# Sequence edits in a minibinder against a TetR/AcrR family regulator

The target is a TetR/AcrR family transcriptional regulator from Pseudomonadota.

Target sequence: MGTKGEGNRQRIVSAADNLFYRNGYNQTSFQDISDATGIPRGNFYYYFKTKDEILNAVVDSRVAELSTMLQQCEAATADARERLHLFTDMLEFKRDDVLQSGCPIGTLSSELAKAHGAVNDDSASDGLRQDRSGQELSRPEISRQEKSKQVFLLLRDWVQKQFAALGVDDAADLAMDLLARMQGVTVMACAFKDADFMRRSHREINDWIDMKTRNA

Starting minibinder: MKNGKLLDSKKVDGLDIKVYRFIDDDGVVREAIAEQDGPHLLSVMYMTGEVVTDVAEFLAMREVFREADAQ

Modelled complex:
Amino acid sequence: MGTKGEGNRQRIVSAADNLFYRNGYNQTSFQDISDATGIPRGNFYYYFKTKDEILNAVVDSRVAELSTMLQQCEAATADARERLHLFTDMLEFKRDDVLQSGCPIGTLSSELAKAHGAVNDDSASDGLRQDRSGQELSRPEISRQEKSKQVFLLLRDWVQKQFAALGVDDAADLAMDLLARMQGVTVMACAFKDADFMRRSHREINDWIDMKTRNA
Amino acid sequence: MKNGKLLDSKKVDGLDIKVYRFIDDDGVVREAIAEQDGPHLLSVMYMTGEVVTDVAEFLAMREVFREADAQ
Repeated sequence: MGTKGEGNRQRIVSAADNLFYRNGYNQTSFQDISDATGIPRGNFYYYFKTKDEILNAVVDSRVAELSTMLQQCEAATADARERLHLFTDMLEFKRDDVLQSGCPIGTLSSELAKAHGAVNDDSASDGLRQDRSGQELSRPEISRQEKSKQVFLLLRDWVQKQFAALGVDDAADLAMDLLARMQGVTVMACAFKDADFMRRSHREINDWIDMKTRNA
Repeated sequence: MKNGKLLDSKKVDGLDIKVYRFIDDDGVVREAIAEQDGPHLLSVMYMTGEVVTDVAEFLAMREVFREADAQ
């Protein structure tokens, strides 16, 4: 596969990522992604056959991008507390996106959780799979949910390492608490279009980090 | 990026709004306006109007601005 082929694949993944983020995963069809790229349909199918394949590639791309960002934070400073501050500063760096569309990680995860419990055409397909062999098969919704969780796992594991480096007793719990605080801020800031709330919450999150690590 | 210099600083609604001059990676003298909340850099825009959206660029500017602030 030449450089042009790799470029086309990345164009598809980038277009899908943007559409999933701005318009929602469930509202974005395979055709919408194809149309957004301008790639002829035959060439498009060479790279991806289904929306699930595109979702997997989008998640992989997000994991790679966030891993790069975390490495850049580590390169910027050896101080684990400062690394946590830089991590939260990314929230304000992405302020306009968050106010418009929320968190790309949390919103996708929420959509995929609903598909797990929703009544739709996937229920009929899922029932056919379950009845054929007498074995319960994994539903596509469960697989999508586990895939989207990979982004949260990357972030949680990294945050936990920074808290552990600072000698706190409950690094794993604090990592979950930090991510929960940041997710809550993005939901409310987006819902109310409230940049002032977002800025105040960013300051409060950093005060909380400083409090939890002050004996480190 | 290198040779950062703080040109102006004003406090607006509890934030520091600062203008910096620096030399970019191409050797070009640039100026940028930054929003800061204490040690936290929140946003950067070149005085020519481009908002910085690349994380590596943002972190490099953060370091140059911190060095400029320490002068």

All structures and binding effects described here are computed predictions, not measurements.

(1) V55F is predicted to be advantageous. Val55, in the binder's first helix, rests against target Met69 and Met90. Phenylalanine keeps both and also reaches target Gln72, Cys73 and Phe93, although binder Phe58 loses touch with Met90. The larger ring probably fills this mostly nonpolar patch more completely. The mutant replaces the starting design as the incumbent.

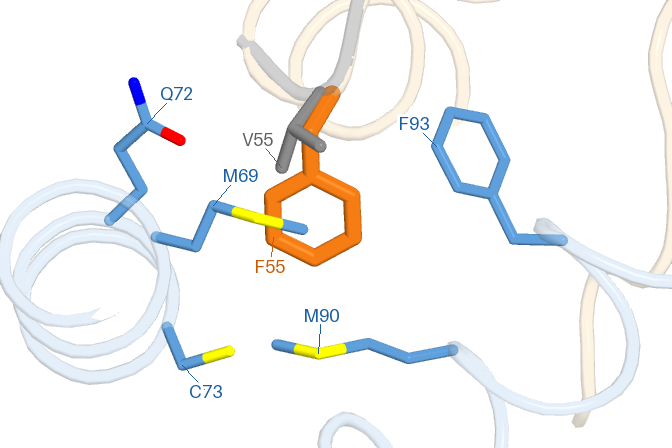
V55F with target Met69, Gln72, Cys73, Met90 and Phe93, showing the old side chain in gray, the new one in orange and target residues in blue. Dashes in these pictures mark polar contacts in a single prediction; some don't hold up in repeat predictions, and the text doesn't count them.

(2) Together, L15V and L42V are predicted to be damaging. Both strand positions keep their target partners, Arg199 and Glu92 respectively, and binder His40 gains a hydrogen bond to target Asn206. The contacts do not explain the decline, though the shorter valines may pack less closely. The incumbent stands.

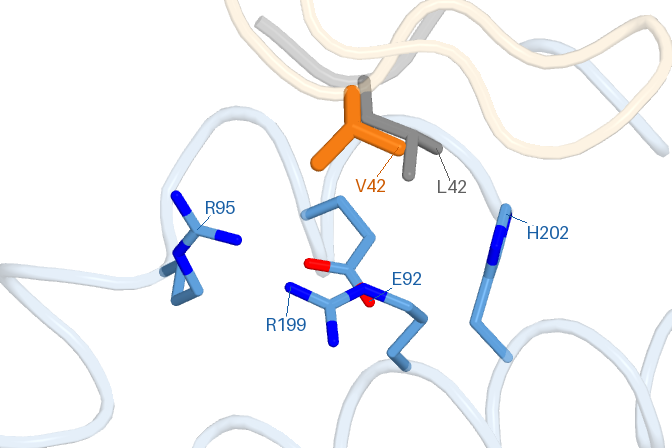
L42V with target Glu92, Arg95, Arg199 and His202.

(3) The mutant carrying H40N and L59F is predicted to be severely damaging and is discarded. In the incumbent, His40 on the binder's fourth strand lies against target His85, Asp89, His202 and Asn206 and hydrogen-bonds to Asp89, while Leu59 meets target Gln72 and Leu86. The mutant yields no reliable bound structure, so its contacts cannot be compared.

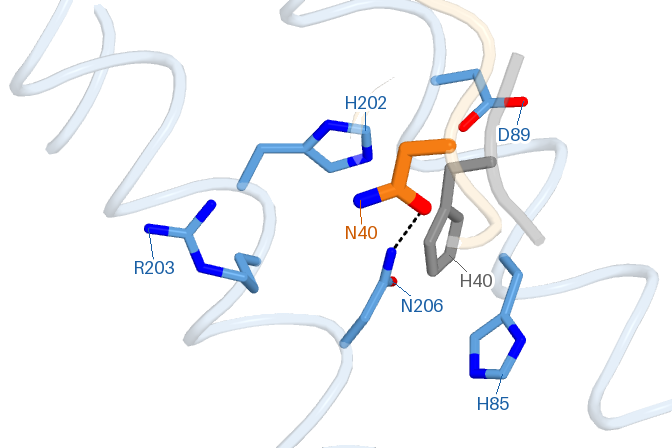
H40N with target His85, Asp89, His202, Arg203 and Asn206.

(4) S43R with M61F is predicted to be advantageous. Neither Ser43 on the fourth strand nor Met61 in the first helix contacts the target consistently, and Phe61 does not either. Arg43 comes close to target Arg95, a like charge, so these contacts do not account for the gain. Both edits enter the incumbent.

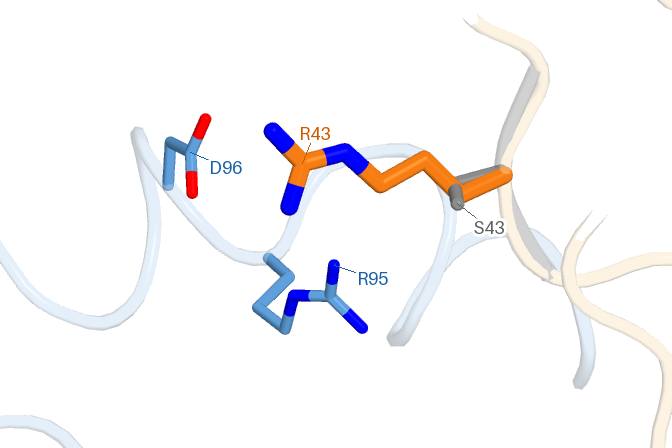
S43R with target Arg95 and Asp96.

(5) Combining E35D and D37R on the binder's third strand is predicted to be strongly damaging. The shorter Asp35 loses the salt bridge from Glu35 to target Arg95. Arg37 still lies against target Arg203 and hydrogen-bonds to target His202, but gives up the salt bridge from Asp37 to Arg203. This basic surface appears to favor acids that can reach it. Neither edit is kept.

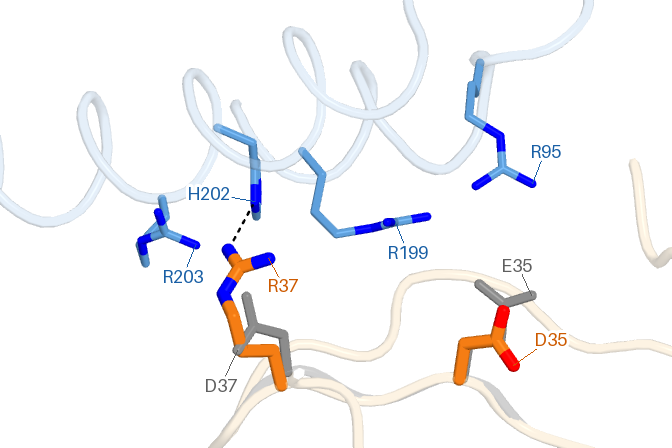
D37R and E35D with target Arg95, Arg199, His202 and Arg203.

(6) L59M is predicted to be tolerated, with essentially no change. Methionine keeps the contact with target Leu86 and loses that with Gln72, suggesting that another nonpolar side chain of similar size serves equally well. The incumbent retains Leu59.

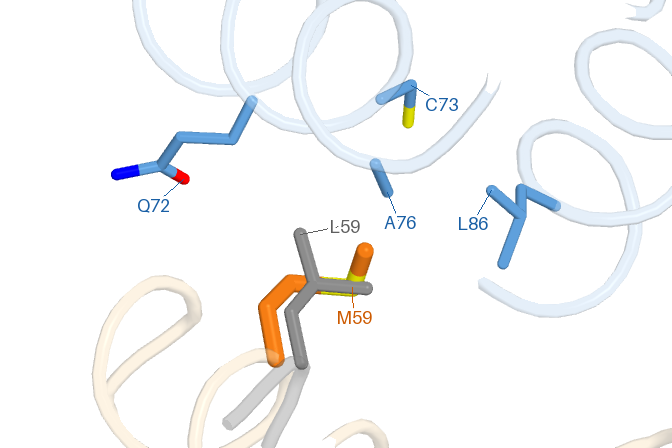
L59M with target Gln72, Cys73, Ala76 and Leu86.

(7) For H40S with L41R, the predicted effect is severely damaging. Ser40 hydrogen-bonds to target Asn206 but loses the histidine's packing and its bond to Asp89. Residue 41 only grazes Asp89 before and after, and binder Asp37 gains contact with target Arg199. Removal of the ring is the likelier cause, though it is not tested alone. The pair is dropped.

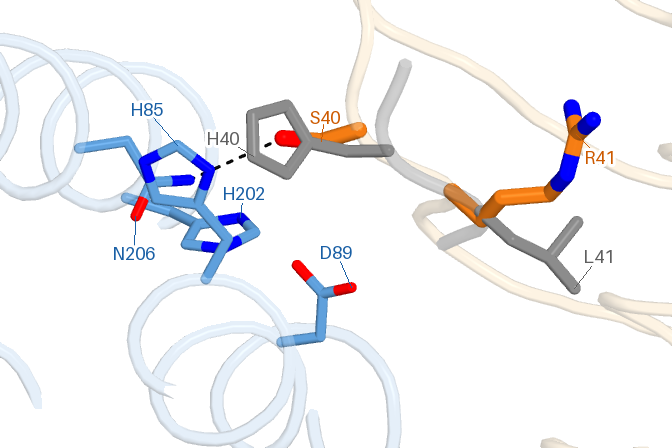
H40S and L41R with target His85, Asp89, His202 and Asn206.

(8) V29E is predicted to be tolerated and neutral. Neither valine nor glutamate at this third-strand position has a lasting contact with the target, which probably explains why the added charge matters little. The incumbent is unchanged.

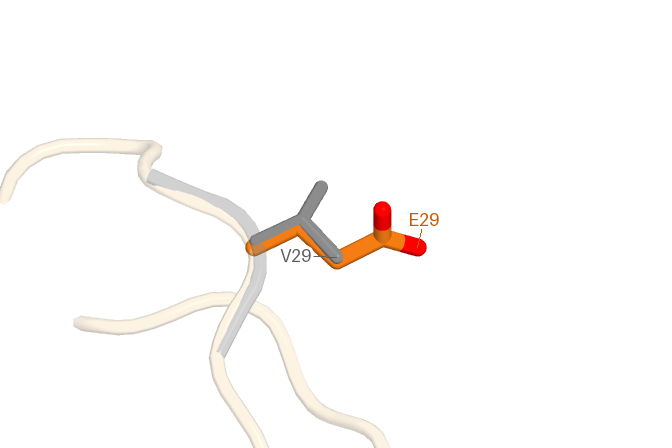
V29E, with no target residue near enough to be drawn.

(9) T53V is predicted to be tolerated, leaving the design about level. This binder loop residue only brushes target Phe93 in either form, so exchanging a hydroxyl for a methyl group seems to offer little. Thr53 stays.

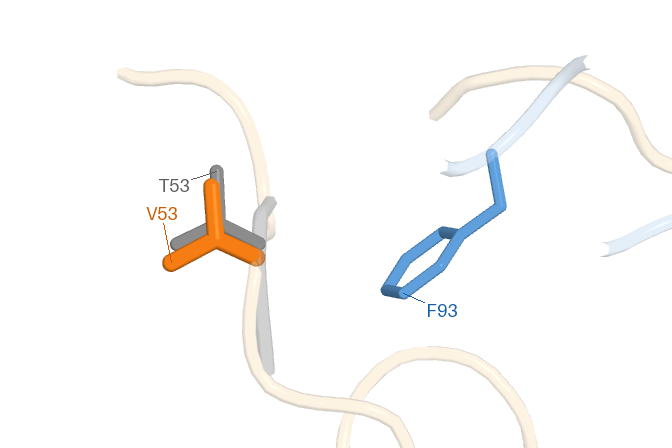
T53V with target Phe93.

(10) The pair T53R and L59K is predicted to be highly damaging and is set aside. No dependable pose emerges, so the new contacts are unknown. Thr53 is peripheral, whereas Leu59 sits against target Gln72 and Leu86. A charge beside the nonpolar Leu86 is a plausible cause, but Arg53 may contribute.

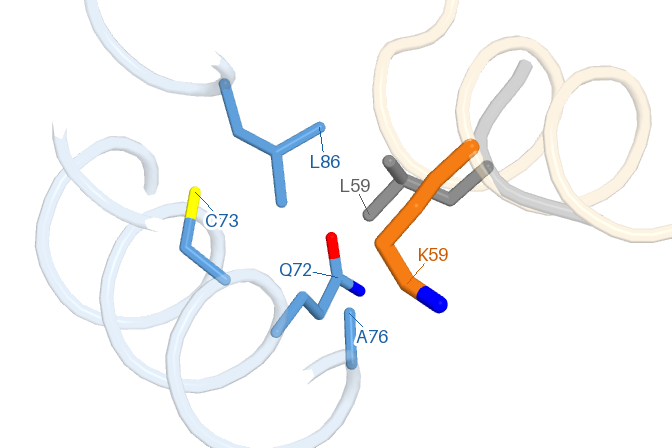
L59K with target Gln72, Cys73, Ala76 and Leu86.

(11) D54N with L59F is predicted to be tolerated, with no net gain, and is not adopted. Loop residue 54 still skims target Phe93. Phe59 adds target Cys73 and Met90 to Gln72 and Leu86, while binder Phe55 leaves Gln72 and Cys73 and meets target Glu65, so the rings may compete for space. Binder Val52 gains target Phe93, Thr53 forms a backbone hydrogen bond with target Lys94, and His40 loses Asn206. Because Phe59 is accommodated here, H40N becomes the main suspect in mutant 3.

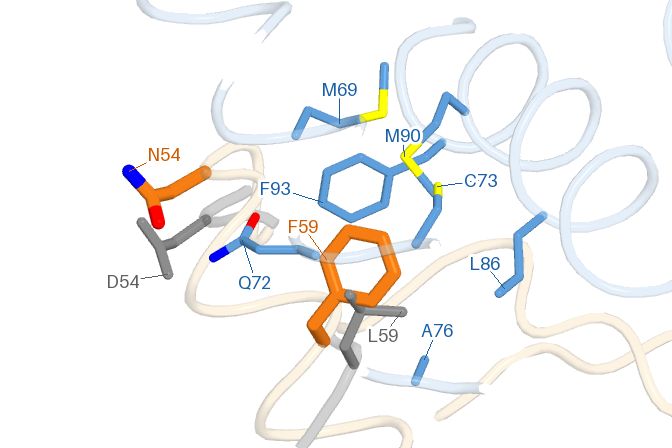
L59F and D54N with target Met69, Gln72, Cys73, Ala76, Leu86, Met90 and Phe93.

(12) H40Y and A56L together are predicted to be strongly damaging. Tyr40 keeps target His85, His202 and Asn206 and adds Arg203, but loses both packing and hydrogen bonding with Asp89. In the helix, Leu56 presses on target Gln72, which alanine hardly reached, and binder Leu42 gains target Arg199. A ring alone may be insufficient at position 40, although Leu56 could share responsibility. The incumbent holds.

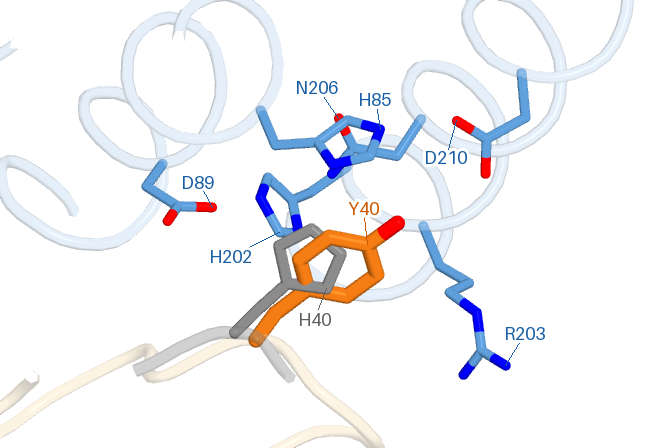
H40Y with target His85, Asp89, His202, Arg203, Asn206 and Asp210.

(13) On its own, R43D is predicted to be severely damaging. It removes the like-charge pairing with target Arg95, but the short aspartate scarcely reaches that residue. The neighboring target Asp96 offers a possible explanation, since it would attract arginine and repel aspartate. Arg43 is retained.

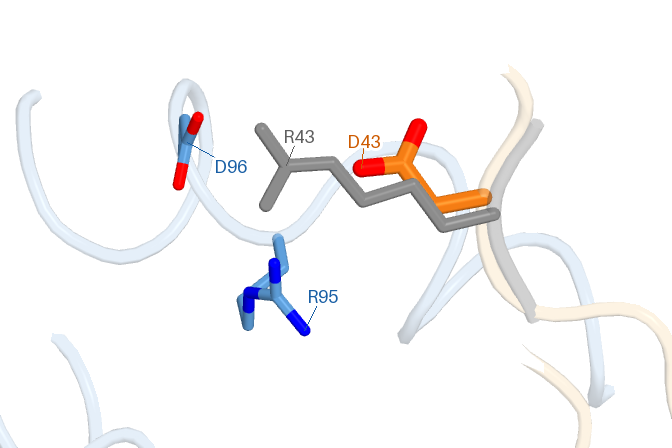
R43D with target Arg95 and Asp96.

(14) L15D with D37Q is predicted to be damaging. Asp15 stays against target Arg199 and adds a salt bridge to it. Gln37 remains against target Arg203 and hydrogen-bonds to His202, but cannot form the original salt bridge. The new ion pair apparently fails to offset the loss of the old one, of the leucine's nonpolar bulk, or of both. Neither edit is carried forward.

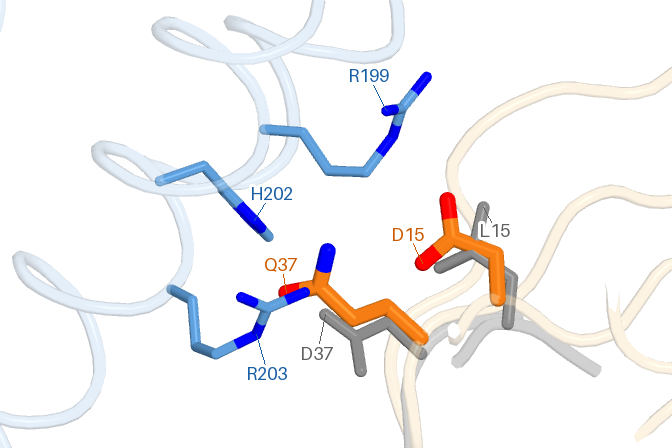
D37Q and L15D with target Arg199, His202 and Arg203.

(15) F55W with F58L is predicted to be advantageous. Trp55 retains target Met69, Gln72, Cys73, Met90 and Phe93 and extends to Leu86 and Asp89. Leu58 keeps the contact with Phe93, and binder Gly14 gains a backbone hydrogen bond to target Arg203. The broader indole may cover the patch better while the smaller leucine makes room, but their contributions cannot be separated. This mutant becomes the incumbent.

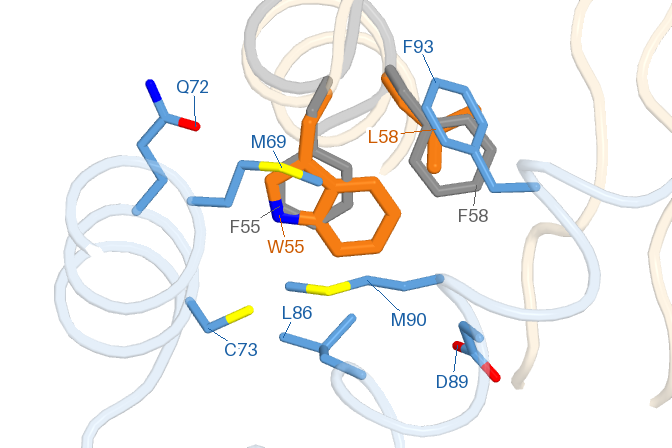
F55W and F58L with target Met69, Gln72, Cys73, Leu86, Asp89, Met90 and Phe93.

(16) The combination of L15Y and E35V is predicted to be damaging and is rejected. Tyr15 lies against target Arg199 as leucine does, but Val35 no longer engages the target. As in mutant 5, the lost salt bridge to target Arg95 is a likely contributor.

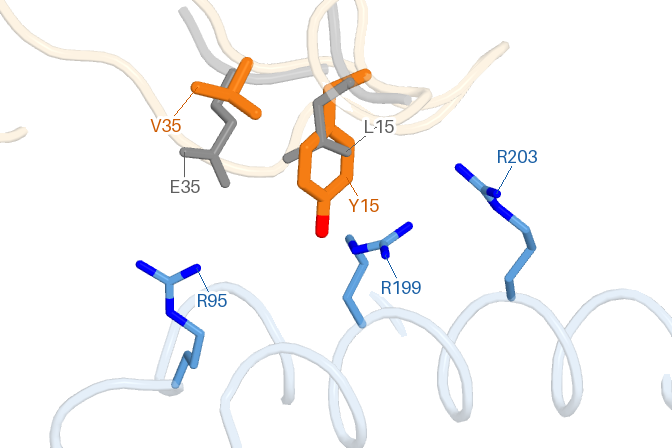
L15Y and E35V with target Arg95, Arg199 and Arg203.

(17) L58M with R62Y is predicted to be damaging. Met58 preserves the contact with target Phe93. Tyr62 keeps target Leu86 but loses the arginine's salt bridge to target Glu82, which probably matters more. Target Arg203 also loses its hydrogen bond to binder Gly14 and its packing with Asp37. The incumbent remains.

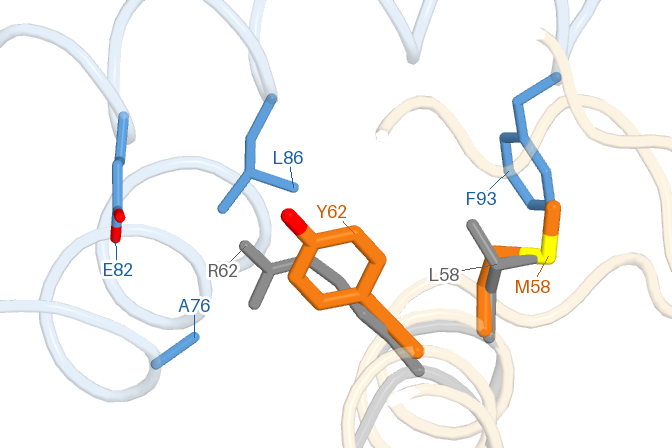
R62Y and L58M with target Ala76, Glu82, Leu86 and Phe93.

The best design is mutant 15, which differs from the start by S43R, V55W, F58L and M61F. It is predicted to be far better than the starting design, and its interface is modelled with confidence.

Final sequence: MKNGKLLDSKKVDGLDIKVYRFIDDDGVVREAIAEQDGPHLLRVMYMTGEVVTDWAELLAFREVFREADAQ

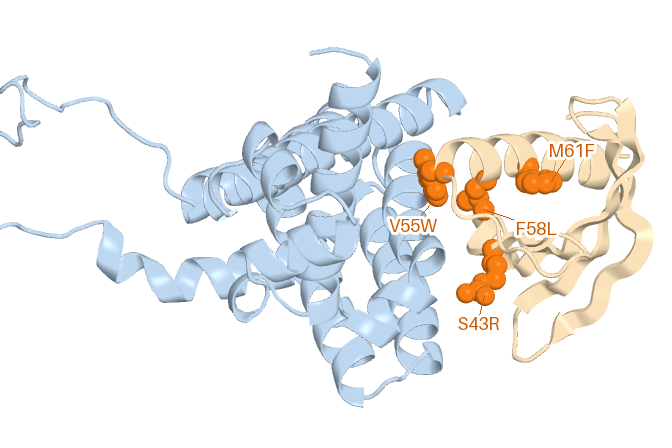
The final complex, with the target in pale blue, the binder in pale orange and side chains that differ from the start as orange spheres.

Against this target, the predictions favor a large aromatic at binder position 55, covering the patch around target Met69, Cys73, Leu86, Met90 and Phe93. Nonpolar residues at 58 and 59 flank it, with leucine, methionine or phenylalanine accommodated at 59. On the sheet, they favor His40, hydrogen-bonded to target Asp89, and leucines at 15 and 42, although these positions were only edited in pairs.

Matched charges complete the modelled interface. Binder Glu35 and Asp37 pair with target Arg95 and Arg203, and binder Arg62 and the untested Arg66 pair with target Glu82. In the final structure, binder Arg43 lies along target Arg95 and forms a salt bridge with Asp96, consistent with the cost of reversing its charge. The predictions argue against an acid at 43 and, less directly, against replacing His40, putting lysine at 59, or giving up the salt bridges at 35, 37 and 62.